# Designing a minibinder against a DUF4130 domain-containing protein

The target is a DUF4130 domain-containing protein from a Candidatus Woesearchaeota archaeon.

Target sequence: MLIDRHKDFDPQLLAELSRQSEAEIKSCTTKEARKYYNMRRAVGNCLHKAKSFTRFQINKRGILSASIEPEHRIEDLLVRWFYNRFPMYSIVIESKRGCFVCEKGRIWKDKRKMDVVIASLERKKKKDSILSELSNDENLWNEFYDSQYIEKRRNLKLFLKNVPKKFHHWDGMDKERNYLGNRSLLEF

Starting binder sequence: NPLTIEELAQRALFKFFPDVEGYDATATNVSKDGDEYFVSAEITDPDGDEYERFKWVTEEELAAMA

Here is the predicted structure of the unmutated complex.
């Protein structure tokens, strides 16, 4: 399955493997079996690196955005993985292959550039009266965030890109640490 | 001849992606991804904007769509 995400994937490889015995494939005694496992490992390593090194910018509408250059076609898996980790946010990951988005559990590849997609998502969130009202009241967001506390929110800072030093000790971030993450990232 | 999983996915496309019901949509990929099936489709909305939708479904979810 992962092998079809390899940049050099050729369906003929799977066709050749289907003609080989299970014992030949499991023992890696053929060039095709070795190529298959090497390609699968390469895709897995590409995805693992992307999970570890992707860094997001965040805006006040709760959109996490990043640009990456993965060797293999792993952006759909990556956007799903980050959304499962940060389900309160919209996730936008751009590469040469397109702009991959997850919002409210929906995953798509958009043909528009990341800045256009982010602007579209911001307009949609502004029209959503619940989110618009919450983002206009910092105290309401703090109260909502406290009632919905999830320990995984503490780790978001590990994935943020280049937060200016003046925002590292911004009063809202200090309150978040003191109240176990009760400061919403939407306050940025 | 029984239908392939791909042909079944095309016929059930709007069960996979109800948010695009009535749009111009073509299933583009159905494949097993671990314990799940990866399903994708190319979509053209009524305004002519094109995008690709994705979903992972379990075998139990597939059976429930039958």
């Amino acid at each position: 399955m992962l092998i079809d995400r390899h940049k050099d994937f050729d369906p003929q490889l799977l066709a050749e493997l289907s003609r080989q015995s299970e014992a030949e494939i499991k023992s890696c005694t053929t060039k095709e079996a070795r190529k298959y496992y090497n390609m699968r490992r390469a895709v897995g390593n590409c995805l693992h690196k992307a999970k570890s090194f992707t860094r997001f910018q965040i805006n006040k509408r709760g959109i996490l955005s990043a640009s990456i250059e993965p060797e293999h076609r792993i952006e759909d898996l990556l956007v799903r993985w980050f959304y499962n980790r940060f389900p309160m946010y919209s996730i936008v990951i751009e590469s040469k292959r397109g702009c991959f988005v997850c919002e409210k559990g929906r995953i798509w590849k958009d043909k528009r550039k990341m800045d256009v997609v982010i602007a579209s998502l911001e307009r949609k969130k502004k029209k959503d009266s619940i989110l618009s009202e919450l983002s206009n009241d910092e105290n309401l967001w703090n109260e909502f965030y406290d009632s919905q506390y999830i320990e995984k929110r503490r780790n978001l800072k590990l994935f943020l890109k280049n937060v200016p030093k003046k925002f590292h000790h911004w009063d809202g971030m200090d309150k978040e640490r003191n109240y176990l993450g009760n400061r919403s990232l939407l306050e940025f | 001849n029984p239908l392939t999983i791909e042909e079944l996915a095309q016929r059930a496309l709007f069960k996979f992606f109800p948010d695009v019901e009535g749009y111009d949509a073509t299933a583009t990929n159905v494949s097993k991804d671990g314990d799940e099936y990866f399903v994708s489709a190319e979509i053209t909305d009524p305004d002519g904007d094109e995008y690709e939708r994705f979903k992972w479904v379990t075998e139990e979810e597939l059976a429930a769509m039958a």

All structures and binding effects described here are computer predictions, not measurements.

## Design 1: V20->L and R53->L

With V20->L and R53->L, the binder ranks worse than the starting design, which remains the baseline. Binder position 20 lies in a loop and makes no steady target contact with either side chain. R53, in the binder's third strand, lies against target R106 despite their shared positive charge and hydrogen bonds to the backbone of target I107. Leucine gives up both contacts and rests on target W108, while binder F17 settles against R106. Losing the hydrogen bond may outweigh relief of the charge repulsion, but the two mutations cannot be judged separately.

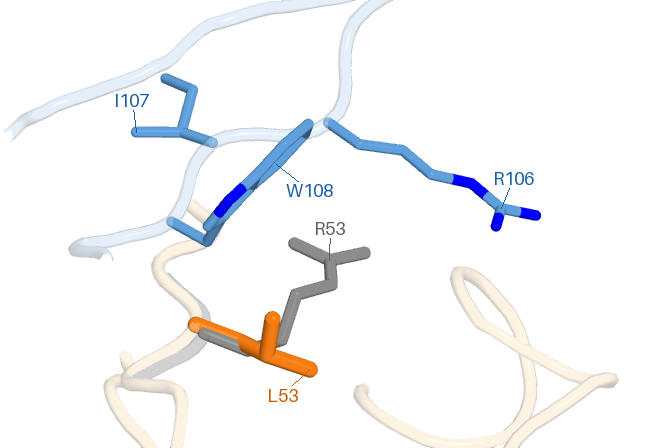
R53->L beside target R106, I107 and W108, with the old side chain gray, the new one orange and target residues blue. Here and below, any dashes link polar atoms that lie close in one sampled model; only those that persist from model to model count as bonds in the text.

## Design 2: E6->K

E6->K makes predicted binding stronger, and this design becomes the baseline. The mutation reverses a charge in the binder's first helix. Neither side chain has a steady hold on the target, so the contacts do not explain the gain.

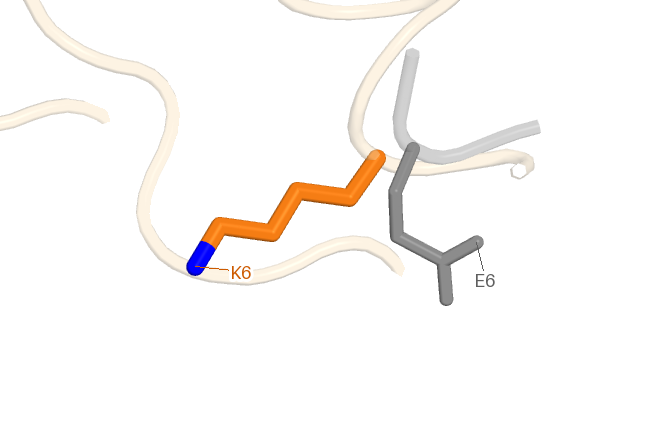
E6->K, with no target residue near enough to be drawn.

## Design 3: F38->V, E42->D and R53->L

Together, F38->V, E42->D and R53->L rank better, and all three are carried forward. In the binder's second strand, F38 only grazes target R5 and D76; the smaller valine grazes these and L77 too. Position 42 has no steady contact before or after. L53 again loses the hydrogen bond to target I107, but this time stays against R106, where it can cover the arginine's hydrocarbon stem without bringing a positive charge.

Binder D33 also comes to rest on target L77, and binder E52 on target K109. R53->L has now appeared in both a weaker and a stronger design by prediction, so its companions evidently matter, and no single mutation can take the credit.

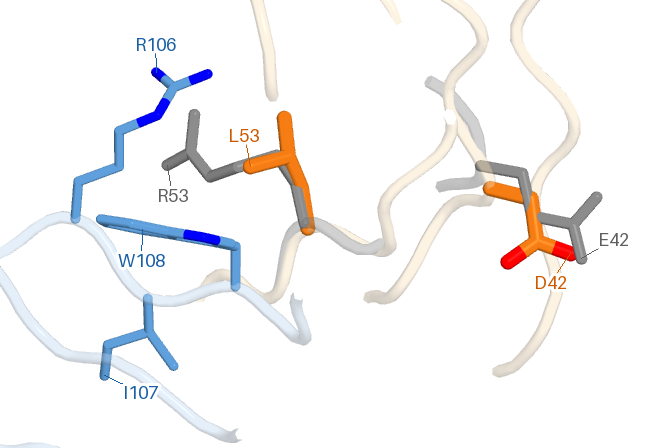
R53->L and E42->D, shown with target R106, I107 and W108.

## Design 4: E36->D, L53->W and F54->M

The combination of E36->D, L53->W and F54->M ranks far worse and is dropped. No reliable bound arrangement is predicted, so only the old contacts can guide us. Binder E36, in the second strand, forms a salt bridge with target R80, which the shorter aspartate may struggle to reach. Tryptophan is much bulkier than the leucine lying on target R106.

Binder F54 nestles among target D76, F100, I107, W108 and K109, and its backbone hydrogen bonds to that of I107, pairing the binder's third strand with a target strand. Flexible methionine may fill this site less well than a flat ring. Any of the three mutations could be responsible.

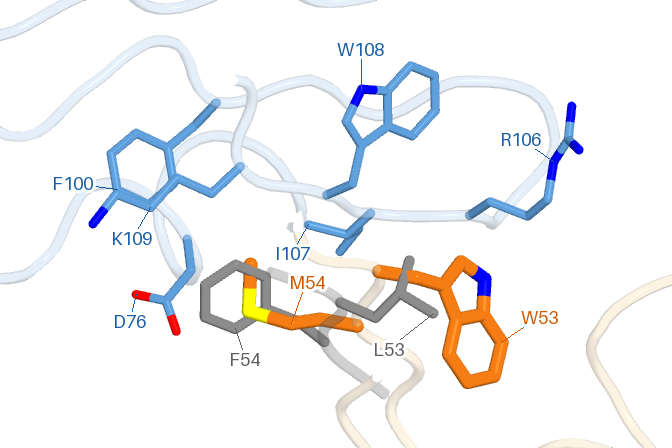
F54->M and L53->W, with target D76, F100, R106, I107, W108 and K109.

## Design 5: D47->K

Predicted binding is essentially unchanged by D47->K, and the baseline stays. This binder loop position makes no steady target contact with either charge. Swapping an acid for lysine away from the interface, as in design 2, is therefore no general recipe.

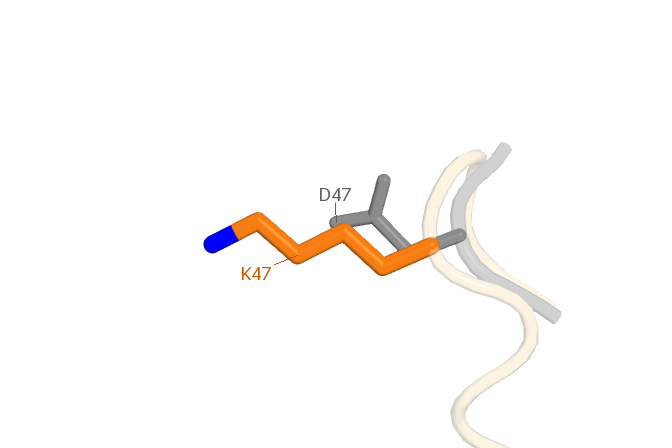
D47->K, which has no target residue within drawing range.

## Design 6: D33->Q, E36->Q and L53->E

Predicted binding is weaker with D33->Q, E36->Q and L53->E, so none is kept. In the binder's first strand, Q33 lies on target L77 just as aspartate does. Q36 trades the salt bridge with target R80 for a hydrogen bond from a neutral side chain. E53 forms a salt bridge with target R106 and touches W108, but binder D19 loses its own bridge to R106. The arginine thus merely changes partners, which may leave nothing to offset the lost charge pair at R80.

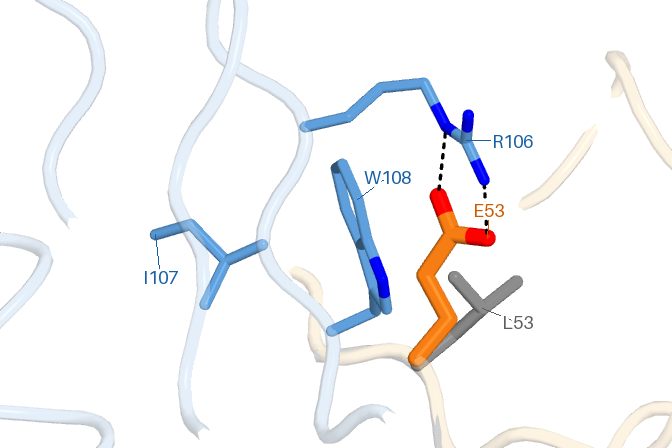
L53->E next to target R106, I107 and W108.

## Design 7: K32->Q

K32->Q ranks about level with the baseline and is not adopted. Binder K32, in the first strand, brushes target M1 and L2, whereas glutamine brushes only M1. The positive charge appears to contribute little at this edge of the interface.

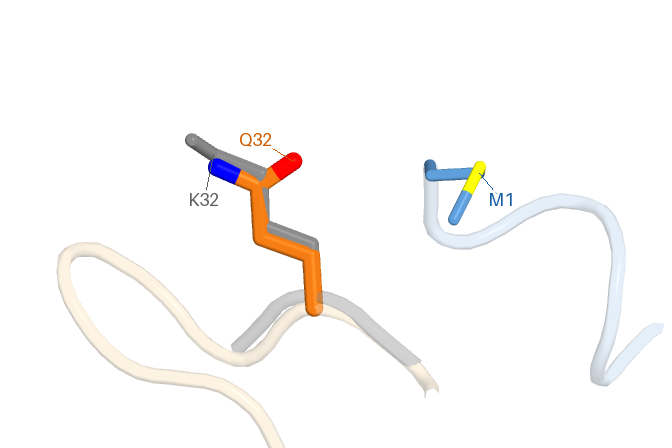
K32->Q near target M1.

## Design 8: K32->R

K32->R also leaves predicted binding much as it was, so lysine stays. Arginine preserves the charge and the faint contact with target M1 and L2. With three long, polar side chains performing alike, this position seems tolerant.

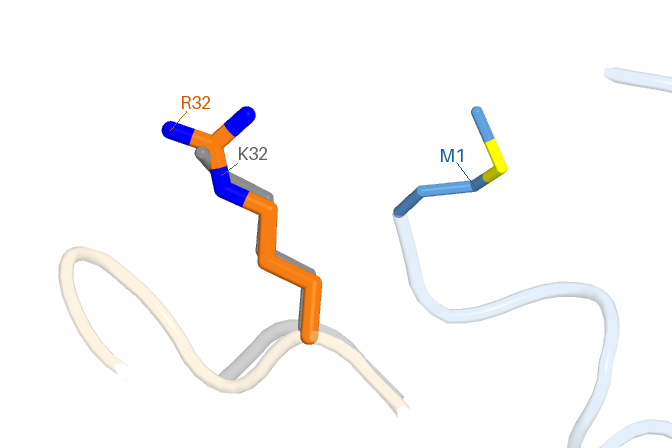
K32->R, with target M1 alongside.

## Design 9: F17->E and V20->L

The pair F17->E and V20->L ranks better and gives a new baseline. Both positions lie in a binder loop. F17 has no steady target contact in the preceding baseline, while E17 brings a negative charge into glancing contact with target R106. V20 skims that arginine, but L20 makes no steady contact.

The larger differences are indirect: binder Y51 now lies against R106 and hydrogen bonds to it, while binder D19 loses its salt bridge there. The tyrosine may be the more useful partner, offering both a ring and a polar group. Which mutation drives this rearrangement is unresolved.

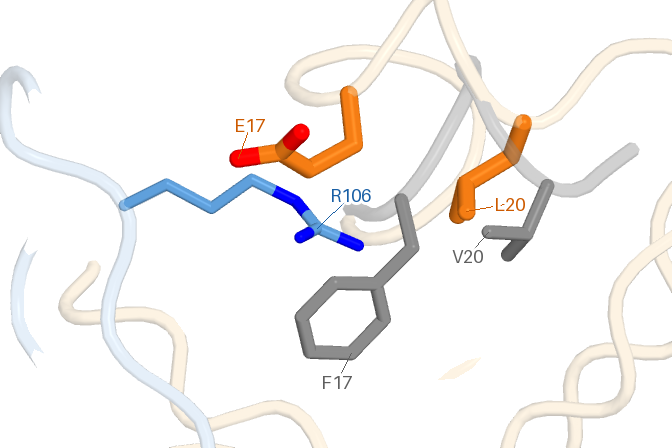
F17->E and V20->L, shown with target R106.

## Design 10: V38->E and L53->M

V38->E with L53->M makes predicted binding much weaker, and the baseline holds. M53 rests on target R106 as leucine does. E38 gains a salt bridge with target R5, but also puts a negative charge close to target D76, where valine is neutral. The contacts of binder D33 with target L77 and binder E52 with target K109 lose their close packing. Repulsion at position 38 is a plausible cause, although methionine may contribute. A new salt bridge must be weighed against the other charges around it.

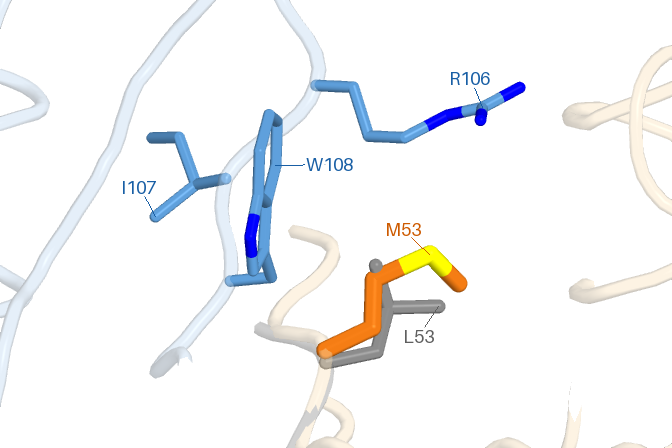
L53->M with target R106, I107 and W108.

## Design 11: Q10->L, F16->Y and E60->D

The ranking hardly moves with Q10->L, F16->Y and E60->D, and they are set aside. All three sit in binder helices, without steady target contact before or after. Elsewhere, binder Y51 lets go of target R106, binder E17 packs against that arginine, and the backbone of binder P18 hydrogen bonds to it. Binder E50 also forms a salt bridge with target K111. These gains and losses may roughly cancel.

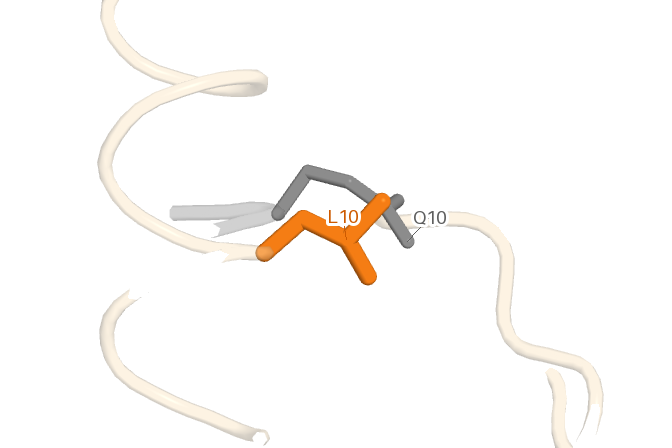
Q10->L, with no target residue close enough to show.

## Design 12: V30->N and D33->L

A binder carrying V30->N and D33->L ranks far worse, and both mutations are discarded. In the first strand, V30 lightly touches target D4, and asparagine extends this faint contact to M1 and R5. L33 lies on target L77 like the aspartate it replaces, a seemingly good hydrophobic match.

However, binder S31 loses its hydrogen bond to target D4, and binder Y51 no longer packs against target R106. Asparagine suits strands less well than valine and may unsettle this segment, but an effect of L33 cannot be excluded.

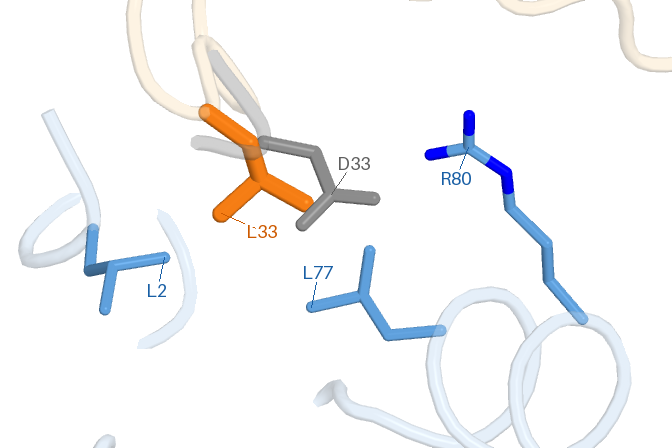
D33->L near target L2, L77 and R80.

## Design 13: A27->V and D49->N

A27->V and D49->N make no clear difference to predicted binding and are not retained. They lie in the binder's first and third strands, and neither position steadily contacts the target in either form. The salt bridge between binder E50 and target K111 appears again without a gain in rank, suggesting that it adds little.

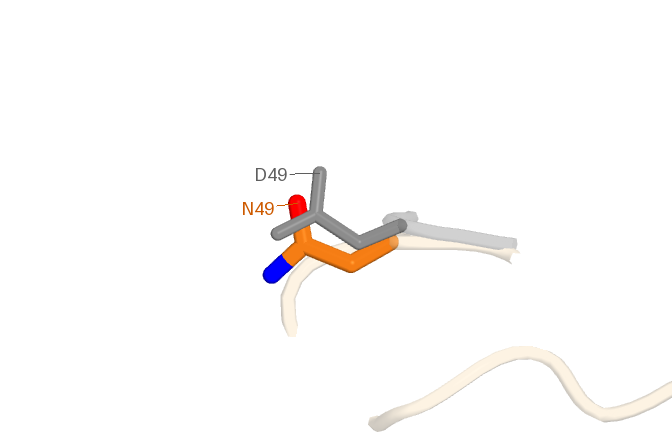
D49->N, without any target residue near enough to draw.

## Design 14: L53->A

On its own, L53->A ranks worse, so leucine remains. Alanine no longer reaches target R106 and makes only slight contact with I107 and W108. Its binder neighbors loosen too: Y51 stops packing against R106, and E52 against target K109. This single mutation suggests that position 53 needs enough side chain to cover R106 and support the adjoining strand contacts.

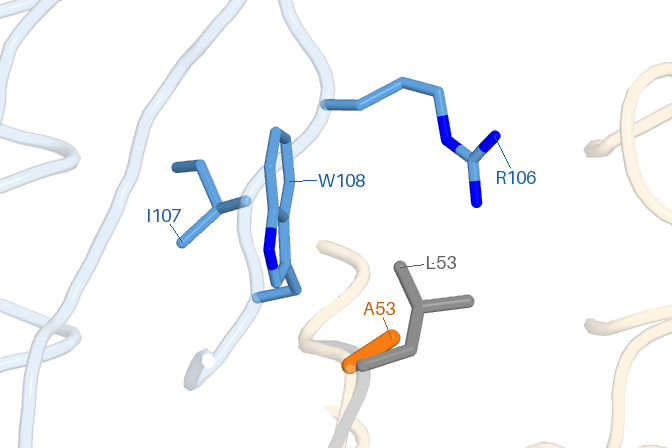
L53->A beside target R106, I107 and W108.

## Design 15: V30->I

Predicted binding weakens with V30->I, and the baseline keeps valine. Isoleucine is one carbon larger, is similarly suited to a strand, and grazes target D4 just as valine does. The contacts offer no explanation for the decline.

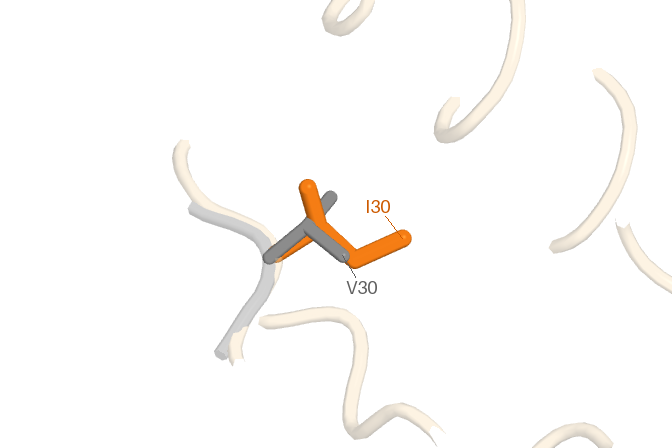
V30->I, with the old binder laid onto the new pose and no target residue close enough to be drawn.

## Design 16: E36->P, V38->A and E50->R

E36->P, V38->A and E50->R together rank far worse and are not kept. The prediction gives no trustworthy placement on the target, so new contacts are unknown. Proline removes the charge that pairs with target R80 and lacks the backbone NH used in strand pairing. Alanine shrinks the side chain near target R5, D76 and L77. Arginine puts a positive charge where binder E50 brushes the positive target K111. Each could do harm, and their shares cannot be separated.

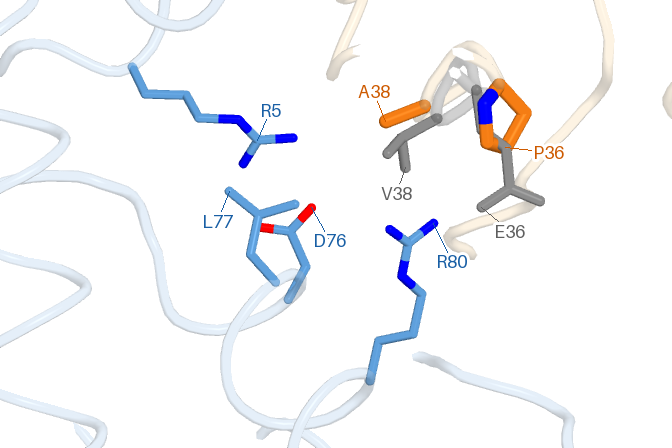
V38->A and E36->P, with target R5, D76, L77 and R80.

## The final design

The best binder overall is design 9, which carries E6->K, F17->E, V20->L, F38->V, E42->D and R53->L. It ranks far better than the start, and its interface is predicted with confidence.

Final binder sequence: NPLTIKELAQRALFKFEPDLEGYDATATNVSKDGDEYVVSADITDPDGDEYELFKWVTEEELAAMA

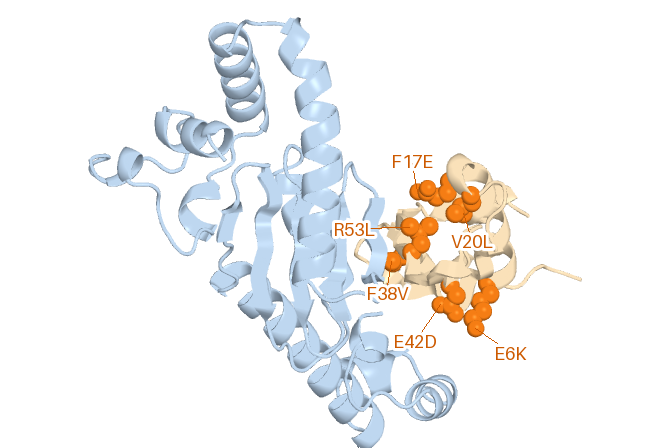
The whole final complex, with the target pale blue, the binder pale orange and side chains that differ from the start as orange spheres.

## What this target wants from a binder

The predictions favor a binder strand paired with the target's, through backbone hydrogen bonds from binder E52 to target K109 and binder F54 to target I107. Large aromatic side chains appear to anchor it: F54 among target D76, F100, I107, W108 and K109, and W56 against target D76, L77, R80 and I107. Neither is tested alone, so their importance is inferred mainly from their contacts.

Around target R106, the favored arrangement is a medium-sized hydrophobic residue, leucine, at binder position 53 and a hydrogen-bonding tyrosine at 51, which also rests on target W108. Glutamates at binder positions 36 and 52 pair with target R80 and K109. Every design that replaces E36 ranks lower, though always with other mutations present. In the first strand, binder S31 hydrogen bonds to target D4 and binder D33 lies on target L77. Valine is the preferred residue among those tried at binder positions 30 and 38, while position 32 tolerates other long polar side chains.

The predictions argue against shrinking binder position 53 to alanine or enlarging position 30 to isoleucine. Less directly, they warn against placing an acid at 38 beside target D76, disturbing the strand around S31, or giving up established contacts for a new salt bridge.